Designing a Minibinder for a YCII-Related Protein from Rhodotorula

The surface this binder covers is mostly one helix of its target, a YCII-related domain-containing protein from Rhodotorula, along with a neighbouring strand, part of another helix and nearby loops. The binder is a 66-residue minibinder. All structures and binding effects described here come from computation, and none is an experimental finding.

Target sequence: MSGPAHSAPAPYGPNVWDVPLPKPADEMKVFHGVLPDFKEGSKRMECRAAHIVYAKVAFQRGWIISGGAIFADEDSTEMVGSWILLRAESLKQARSLLEQDVYTTGGAWDPSQFELRPIAIAPLAQEGDGGSFAAYLESAKK

Starting binder sequence: MLTFREQWEIEAKRIYKKYRKLYPDVPDEAIKIMLNSLYFALQNGIPDLEGAFELQLEFYLKGIYF

A model of the two together, with the target as the first chain:
Amino acid sequence: MSGPAHSAPAPYGPNVWDVPLPKPADEMKVFHGVLPDFKEGSKRMECRAAHIVYAKVAFQRGWIISGGAIFADEDSTEMVGSWILLRAESLKQARSLLEQDVYTTGGAWDPSQFELRPIAIAPLAQEGDGGSFAAYLESAKK
Amino acid sequence: MLTFREQWEIEAKRIYKKYRKLYPDVPDEAIKIMLNSLYFALQNGIPDLEGAFELQLEFYLKGIYF
């Protein structure tokens, strides 16, 4: 069976994130990911409209807990990759979902550089001097 | 029927004219980058290109990096 041709224009398939979680969110495993862009020729900006739309679905479905861009350095807003907190049933599923994300299929993220680890998130959600994480996340809802 | 390129060109021109007037302080280059990304969105079967543009514009205006 031939898989999708690498680098070939893909037919438009369903959003990988638009399926329900297989378990309640609090029973899912959680993974941290560092997802670098291709060092040269990354298509991040070309894919961004589609990625934001589909990532919103991933947040709504509960697959993605949080995420954002990685900057080239502390004084730059040049995006060179993404970090993510992701729910999945296994490390293998987490990798498979990310490999099917439009940032991967469209040539923004370099899947050979993915770093994925199982994690726990500490439930220390209190409002502090820096504001709340929930308020920050609400600003992305529109 | 129209090709993806033709559909994108129609929508991109309409969106550019509308949002240039609404957001005169947003640089043309930023708007053009956002419009260019709608082509891949169209190819991926996203039907609401203006909604996808508005979401990108919101991220730009709020300084959200994603």

In the starting model, I33, S37, F40, A41 and N44 on the binder's second helix run along the target helix, which spans roughly R44 to K56. The binder's loop residue I46 and its third-helix residues L55, Q56 and F59 meet that same helix, while its tail, I64 to F66, reaches the target strand at G67 to F71. Each mutant is compared with the incumbent, the best design so far, which at first is the starting binder. Mutations always refer to the binder.

What does P47T do in the loop between the binder's second and third helices?

Prediction: Binding is weaker. Neither proline nor threonine keeps a steady contact with the target, yet the binder's pose shifts. Proline restricts the backbone, so it may help hold the loop that presents the neighbouring I46.

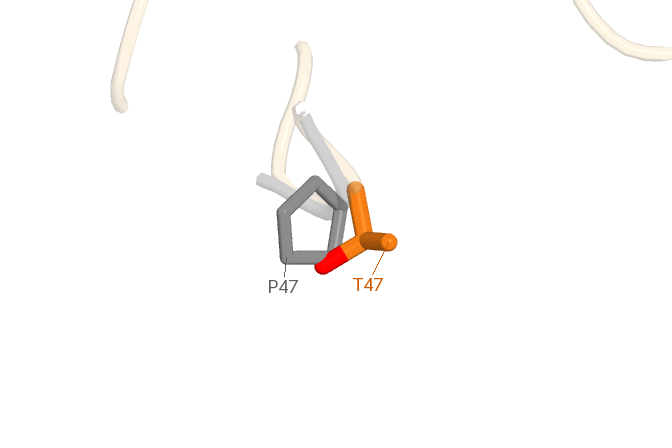
P47T, with the old binder overlaid on the new pose and no target residue near enough to draw; in the close-ups, old side chains are gray, new ones orange and target residues blue. Only one of the repeated predictions is pictured each time, with dashes for its possible hydrogen bonds; some don't hold up in repeat predictions, and the text doesn't count them.

How does the complex respond to F40A/E58K/F59V?

Prediction: It is greatly destabilized, and the model cannot place the binder with confidence. In the incumbent, F40 lies against the target's C47, A50, V102 and G106, and F59 rests on the target's I52, while E58 has no lasting contact. Shrinking both aromatic rings probably strips away hydrophobic packing, though their effects cannot be separated from each other or from the charge reversal.

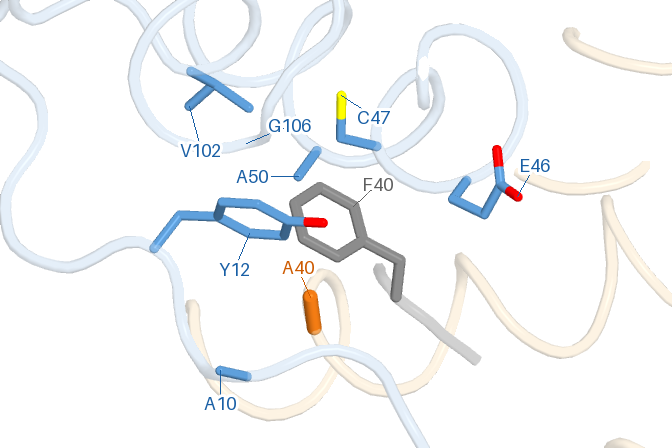
F40A with target residues A10, Y12, E46, C47, A50, V102 and G106.

Does G51A, in the binder's third helix, make a difference?

Prediction: The modelled interface is essentially unchanged. Alanine generally suits a helix better than glycine, but neither residue engages the target steadily here.

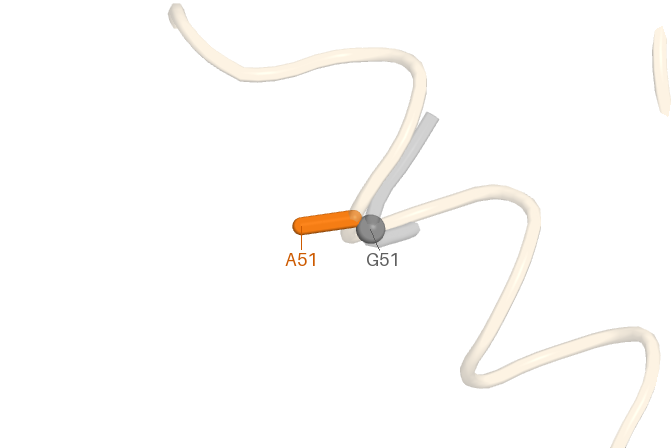
G51A, with no target residue within drawing distance.

What happens with A41W in the second helix?

Prediction: Binding is much weaker, with no reliable pose. The binder's A41 sits against the target's A50, methyl group to methyl group. Such a close approach of two helices probably leaves no room for tryptophan.

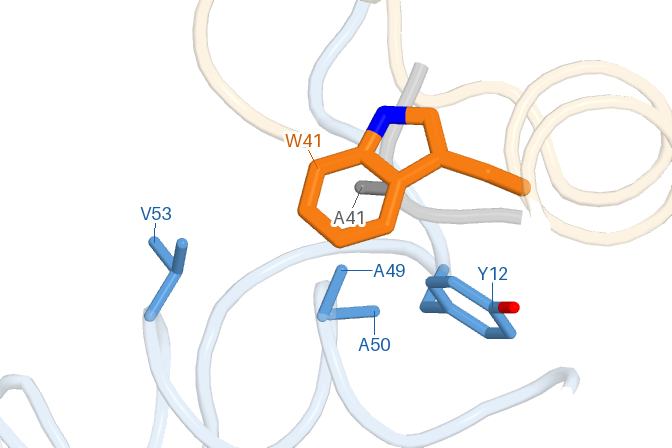
A41W with target residues Y12, A49, A50 and V53.

What is the effect of I46V in the binder's loop?

Prediction: Binding stays about the same. Valine covers the target's A50, V53 and Y54 just as isoleucine does, suggesting that this hydrophobic patch accepts either branched side chain. The incumbent keeps isoleucine.

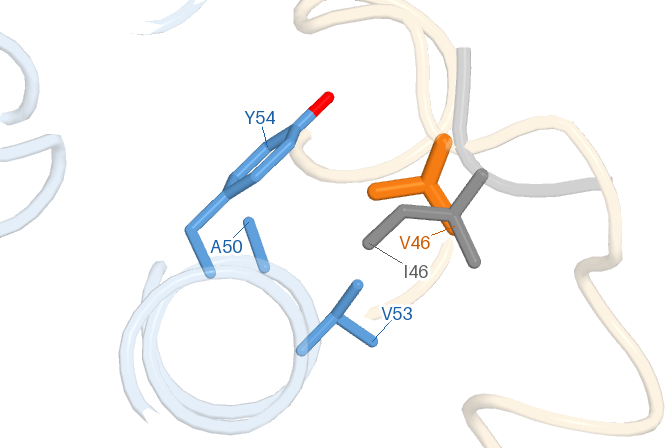
I46V with target residues A50, V53 and Y54.

How does I46M/E54Y/Y65H fare?

Prediction: The modelled interface deteriorates sharply. Methionine retains the contacts of I46, and binder position 54 makes no steady contact before or after. H65 keeps the main-chain hydrogen bond to the target's A69 and still meets F71 and M79, but loses T77. The smaller, more polar ring may cover this patch less well, although either of the other mutations could contribute.

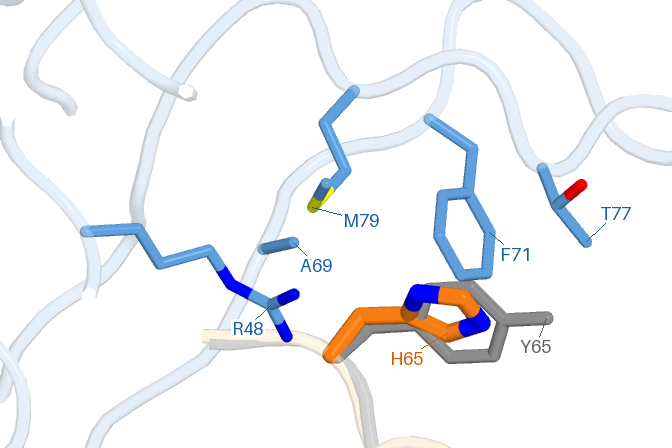
Y65H with target residues R48, A69, F71, T77 and M79.

What follows from Q43K in the second helix?

Prediction: The stability of the complex hardly changes. Glutamine only grazes the target's Y12, and lysine makes no lasting contact, so that light touch appears dispensable.

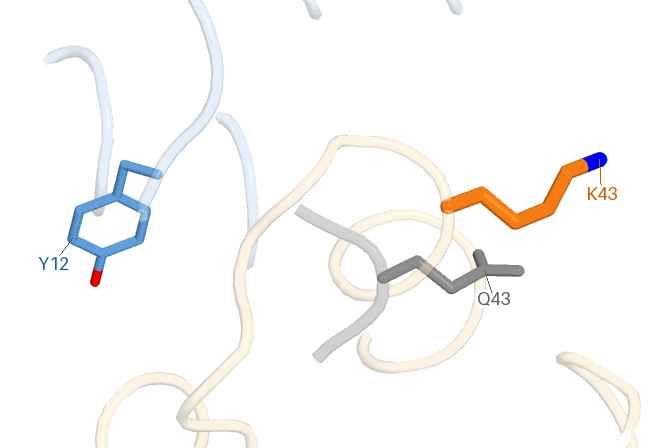
Q43K with target residue Y12.

What does Q56E do in the third helix?

Prediction: Binding is stronger, and this mutant becomes the incumbent. Glutamine rests on the target's A49, and glutamate keeps that contact while also reaching I52. It brings a negative charge near the target's R48 with almost no change in size. Charge attraction is a plausible contributor, though this comparison shows only the added packing.

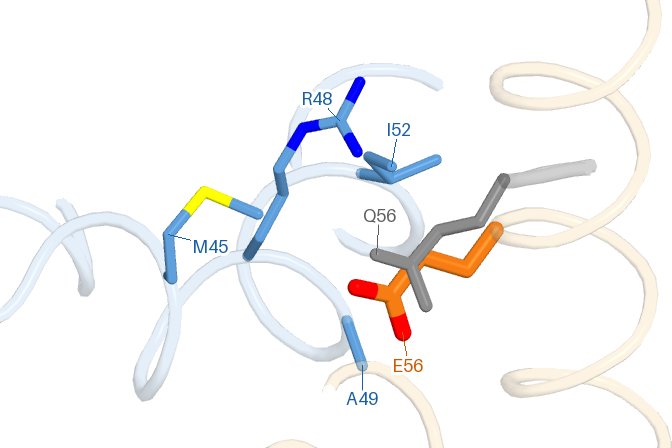
Q56E with target residues M45, R48, A49 and I52.

With E56 in place, what comes of F4L/Y60H/K62R?

Prediction: The modelled interface improves, and all three mutations are carried into the new incumbent. In the first helix, F4 lies on the target's Y12, and in the third, K62 lies on the target's K141. Their replacements drop those contacts, position 60 has no steady partner either way, and the binder's L55 loses touch with the target's K56. The contacts do not explain the gain, and no single mutation can be credited.

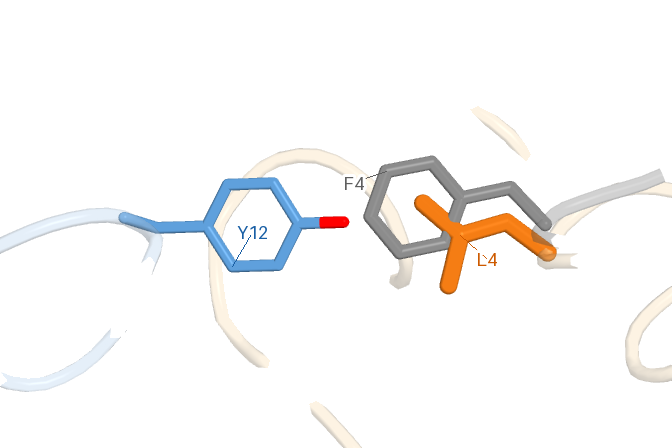
F4L with target residue Y12.

How does S37V behave in the second helix?

Prediction: It strongly destabilizes the complex, leaving no dependable pose. The binder's serine sits against the target's E46, one helical turn from A41. Valine branches close to the backbone and lacks a hydroxyl, so it may be too bulky or too nonpolar for this spot.

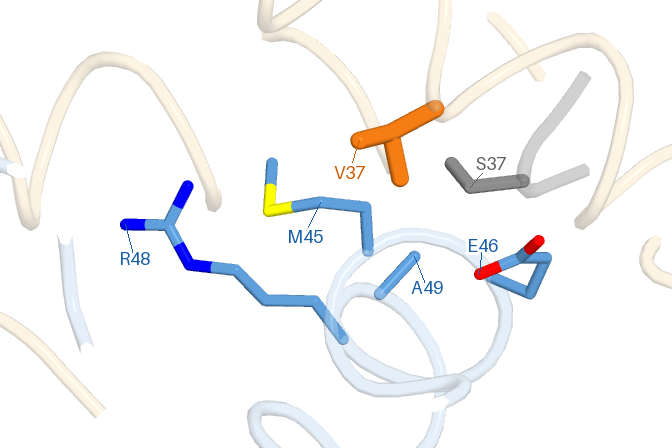
S37V with target residues M45, E46, R48 and A49.

Does N44Q, at the end of the second helix, alter binding?

Prediction: Binding is roughly level with the incumbent's. Asparagine has a backbone hydrogen bond with the target's Y54, whereas the longer glutamine gives this up and leans on the target's V102. The exchange seems about even, and N44 stays.

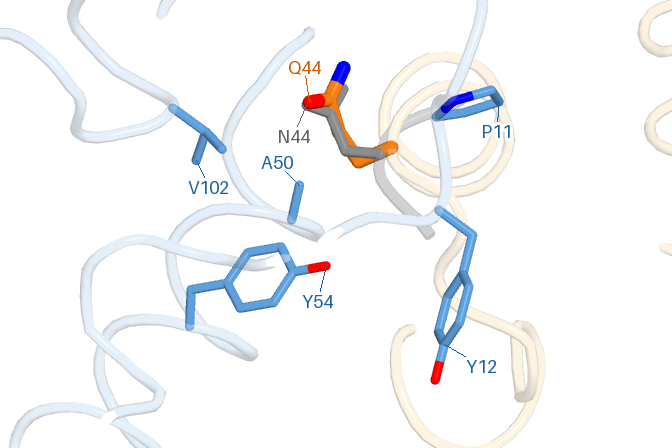
N44Q with target residues P11, Y12, A50, Y54 and V102.

What results from S37A/E56D/F59Y?

Prediction: The modelled interface deteriorates. A37 still meets the target's E46, and Y59 still meets its I52. In the current incumbent, E56 forms a salt bridge with the target's R48 besides touching A49 and I52. The shorter aspartate keeps the bridge and A49 and adds a backbone hydrogen bond with R48, but no longer reaches I52.

Elsewhere, the binder's F66 gains contact with the target's I52, but L55 loses V53, and I64 and Y65 lose their backbone hydrogen bonds to R48 and A69. A loosened tail may account for the decline, though which mutation loosens it is unclear.

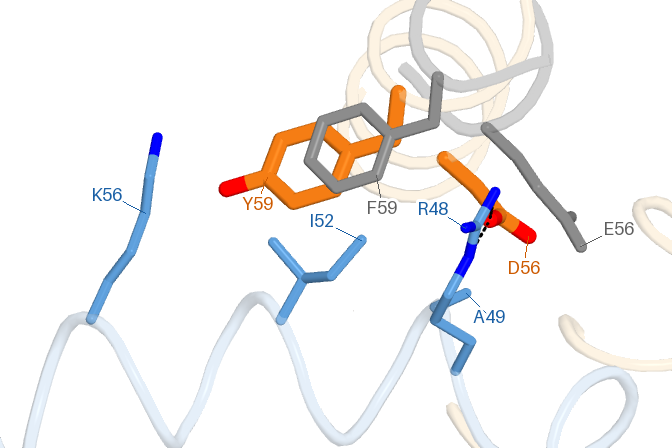
E56D and F59Y with target residues R48, A49, I52 and K56.

What happens to the interface with N44L/Y65M/F66Q?

Prediction: It deteriorates severely. L44 trades the hydrogen bond with the target's Y54 for contact with V102, much as glutamine does at no clear cost, which points suspicion toward the tail. M65 keeps the target's A69, F71 and M79 but, like histidine, loses T77. Q66 retains backbone hydrogen bonds to the target's R48 and Y103 and adds one to R44, yet loses all of phenylalanine's packing against H51, A55, G67 and G68. Glycines leave room for a flat ring to lie close to a strand, and a flexible polar side chain is probably a poor substitute.

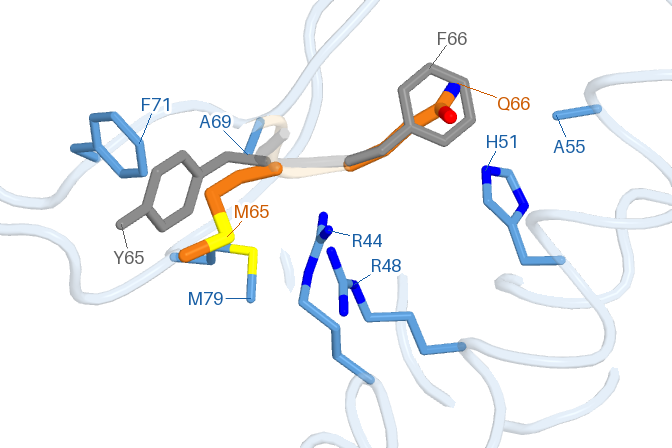
F66Q and Y65M with target residues R44, R48, H51, A55, A69, F71 and M79.

How does L4E/E54K/I64A compare with the incumbent?

Prediction: Binding is weaker. Binder positions 4 and 54 have no steady target contact before or after, and A64 preserves the backbone hydrogen bond with the target's R48. The contacts offer no explanation, though the altered charges or lost hydrophobic bulk might affect the binder's own fold.

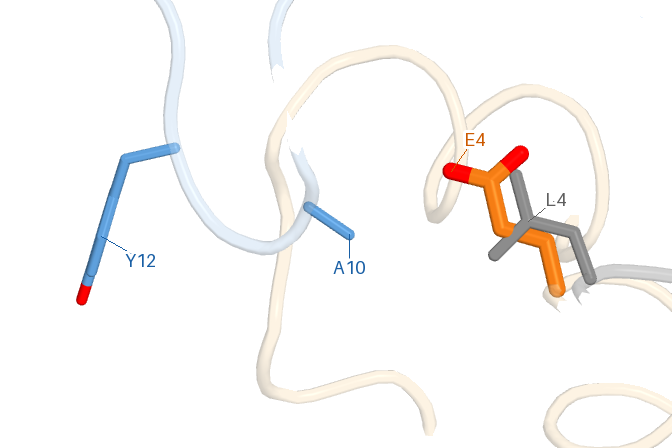
L4E with target residues A10 and Y12.

What is the outcome of L42N/L55P/F66Y?

Prediction: The complex is heavily destabilized, and the binder's placement becomes uncertain. L42 has no steady target contact, but the binder's L55 lies on the target's I52 and V53, and proline there could both remove that packing and disrupt the third helix. Tyrosine also adds a hydroxyl to the closely surrounded ring of F66. Proline is a likely cause, but it is not tested alone.

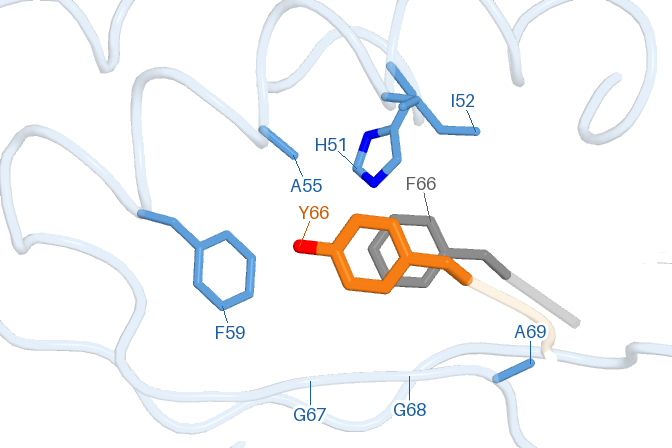
F66Y with target residues H51, I52, A55, F59, G67, G68 and A69.

What does S37A/L42F/G45D do?

Prediction: Binding is far weaker, and the pose moves. A37 leaves the target's E46 and only brushes M45, position 42 stays out of steady contact, and D45 loses glycine's faint contacts with the target's Y12 and Y54. Since A37 keeps its E46 contact in S37A/E56D/F59Y, the movement may owe more to the bulkier F42 or to the loss of a flexible loop glycine.

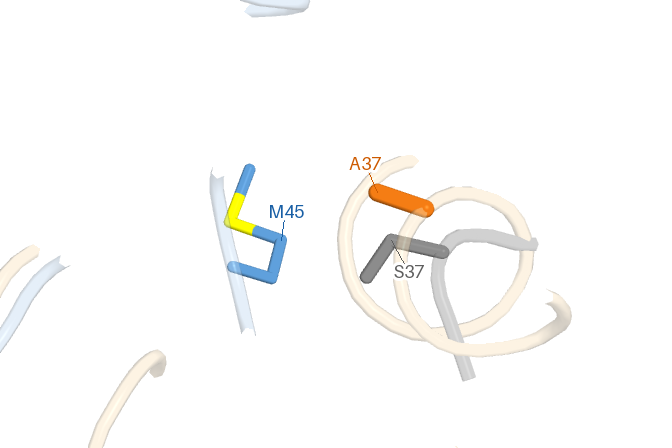
S37A with target residue M45, the old binder overlaid on the new pose.

How does the binder fare with L38A/A52L/F59Y?

Prediction: The modelled interface deteriorates greatly, and no trustworthy pose emerges. The binder's L38 and A52 only skim the target's A49 and V53, respectively, while F59 rests on the target's I52. Tyrosine at 59 is compatible with a pose in S37A/E56D/F59Y, so shrinking L38 and enlarging A52 may be what upsets the fit, perhaps between the binder's own helices.

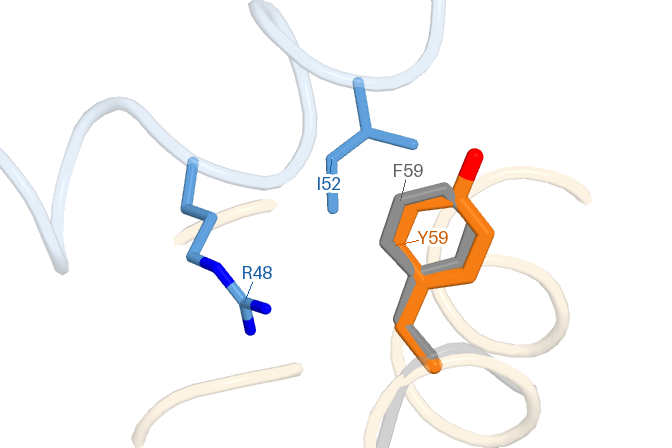
F59Y with target residues R48 and I52, the mutant overlaid on the incumbent's pose.

The best design overall is the starting binder with F4L/Q56E/Y60H/K62R. Its predicted binding is stronger than that of the start, and its interface is modelled with confidence.

Final binder sequence: MLTLREQWEIEAKRIYKKYRKLYPDVPDEAIKIMLNSLYFALQNGIPDLEGAFELELEFHLRGIYF

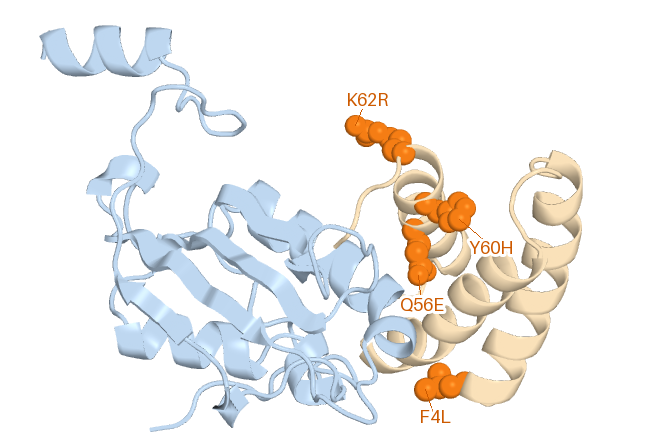
The whole final complex, with the target pale blue, the binder pale orange and side chains that differ from the start as orange spheres.

For this target, the predictions favor small side chains where the helices meet, with serine at binder position 37 against the target's E46 and alanine at 41 against its A50. Hydrophobic groups surround them: I33 on the target's M45, F40 on C47, A50, V102 and G106, isoleucine or valine at 46 on A50, V53 and Y54, and L55 and F59 around I52. Position 44 accepts asparagine or glutamine. At 56 they favor glutamate, which can pair with the target's R48 while reaching A49 and I52.

In the tail, the preferred arrangement combines backbone hydrogen bonds to the target's R48, A69 and Y103 with aromatic packing, Y65 over F71, T77 and M79, and F66 among H51, A55, G67 and G68. The predictions argue against valine at binder position 37, tryptophan at 41 and threonine in place of P47. Less directly, because the evidence comes from combined mutations, they discourage shrinking the interface aromatics, putting proline in the third helix, and replacing L38, G45 or A52.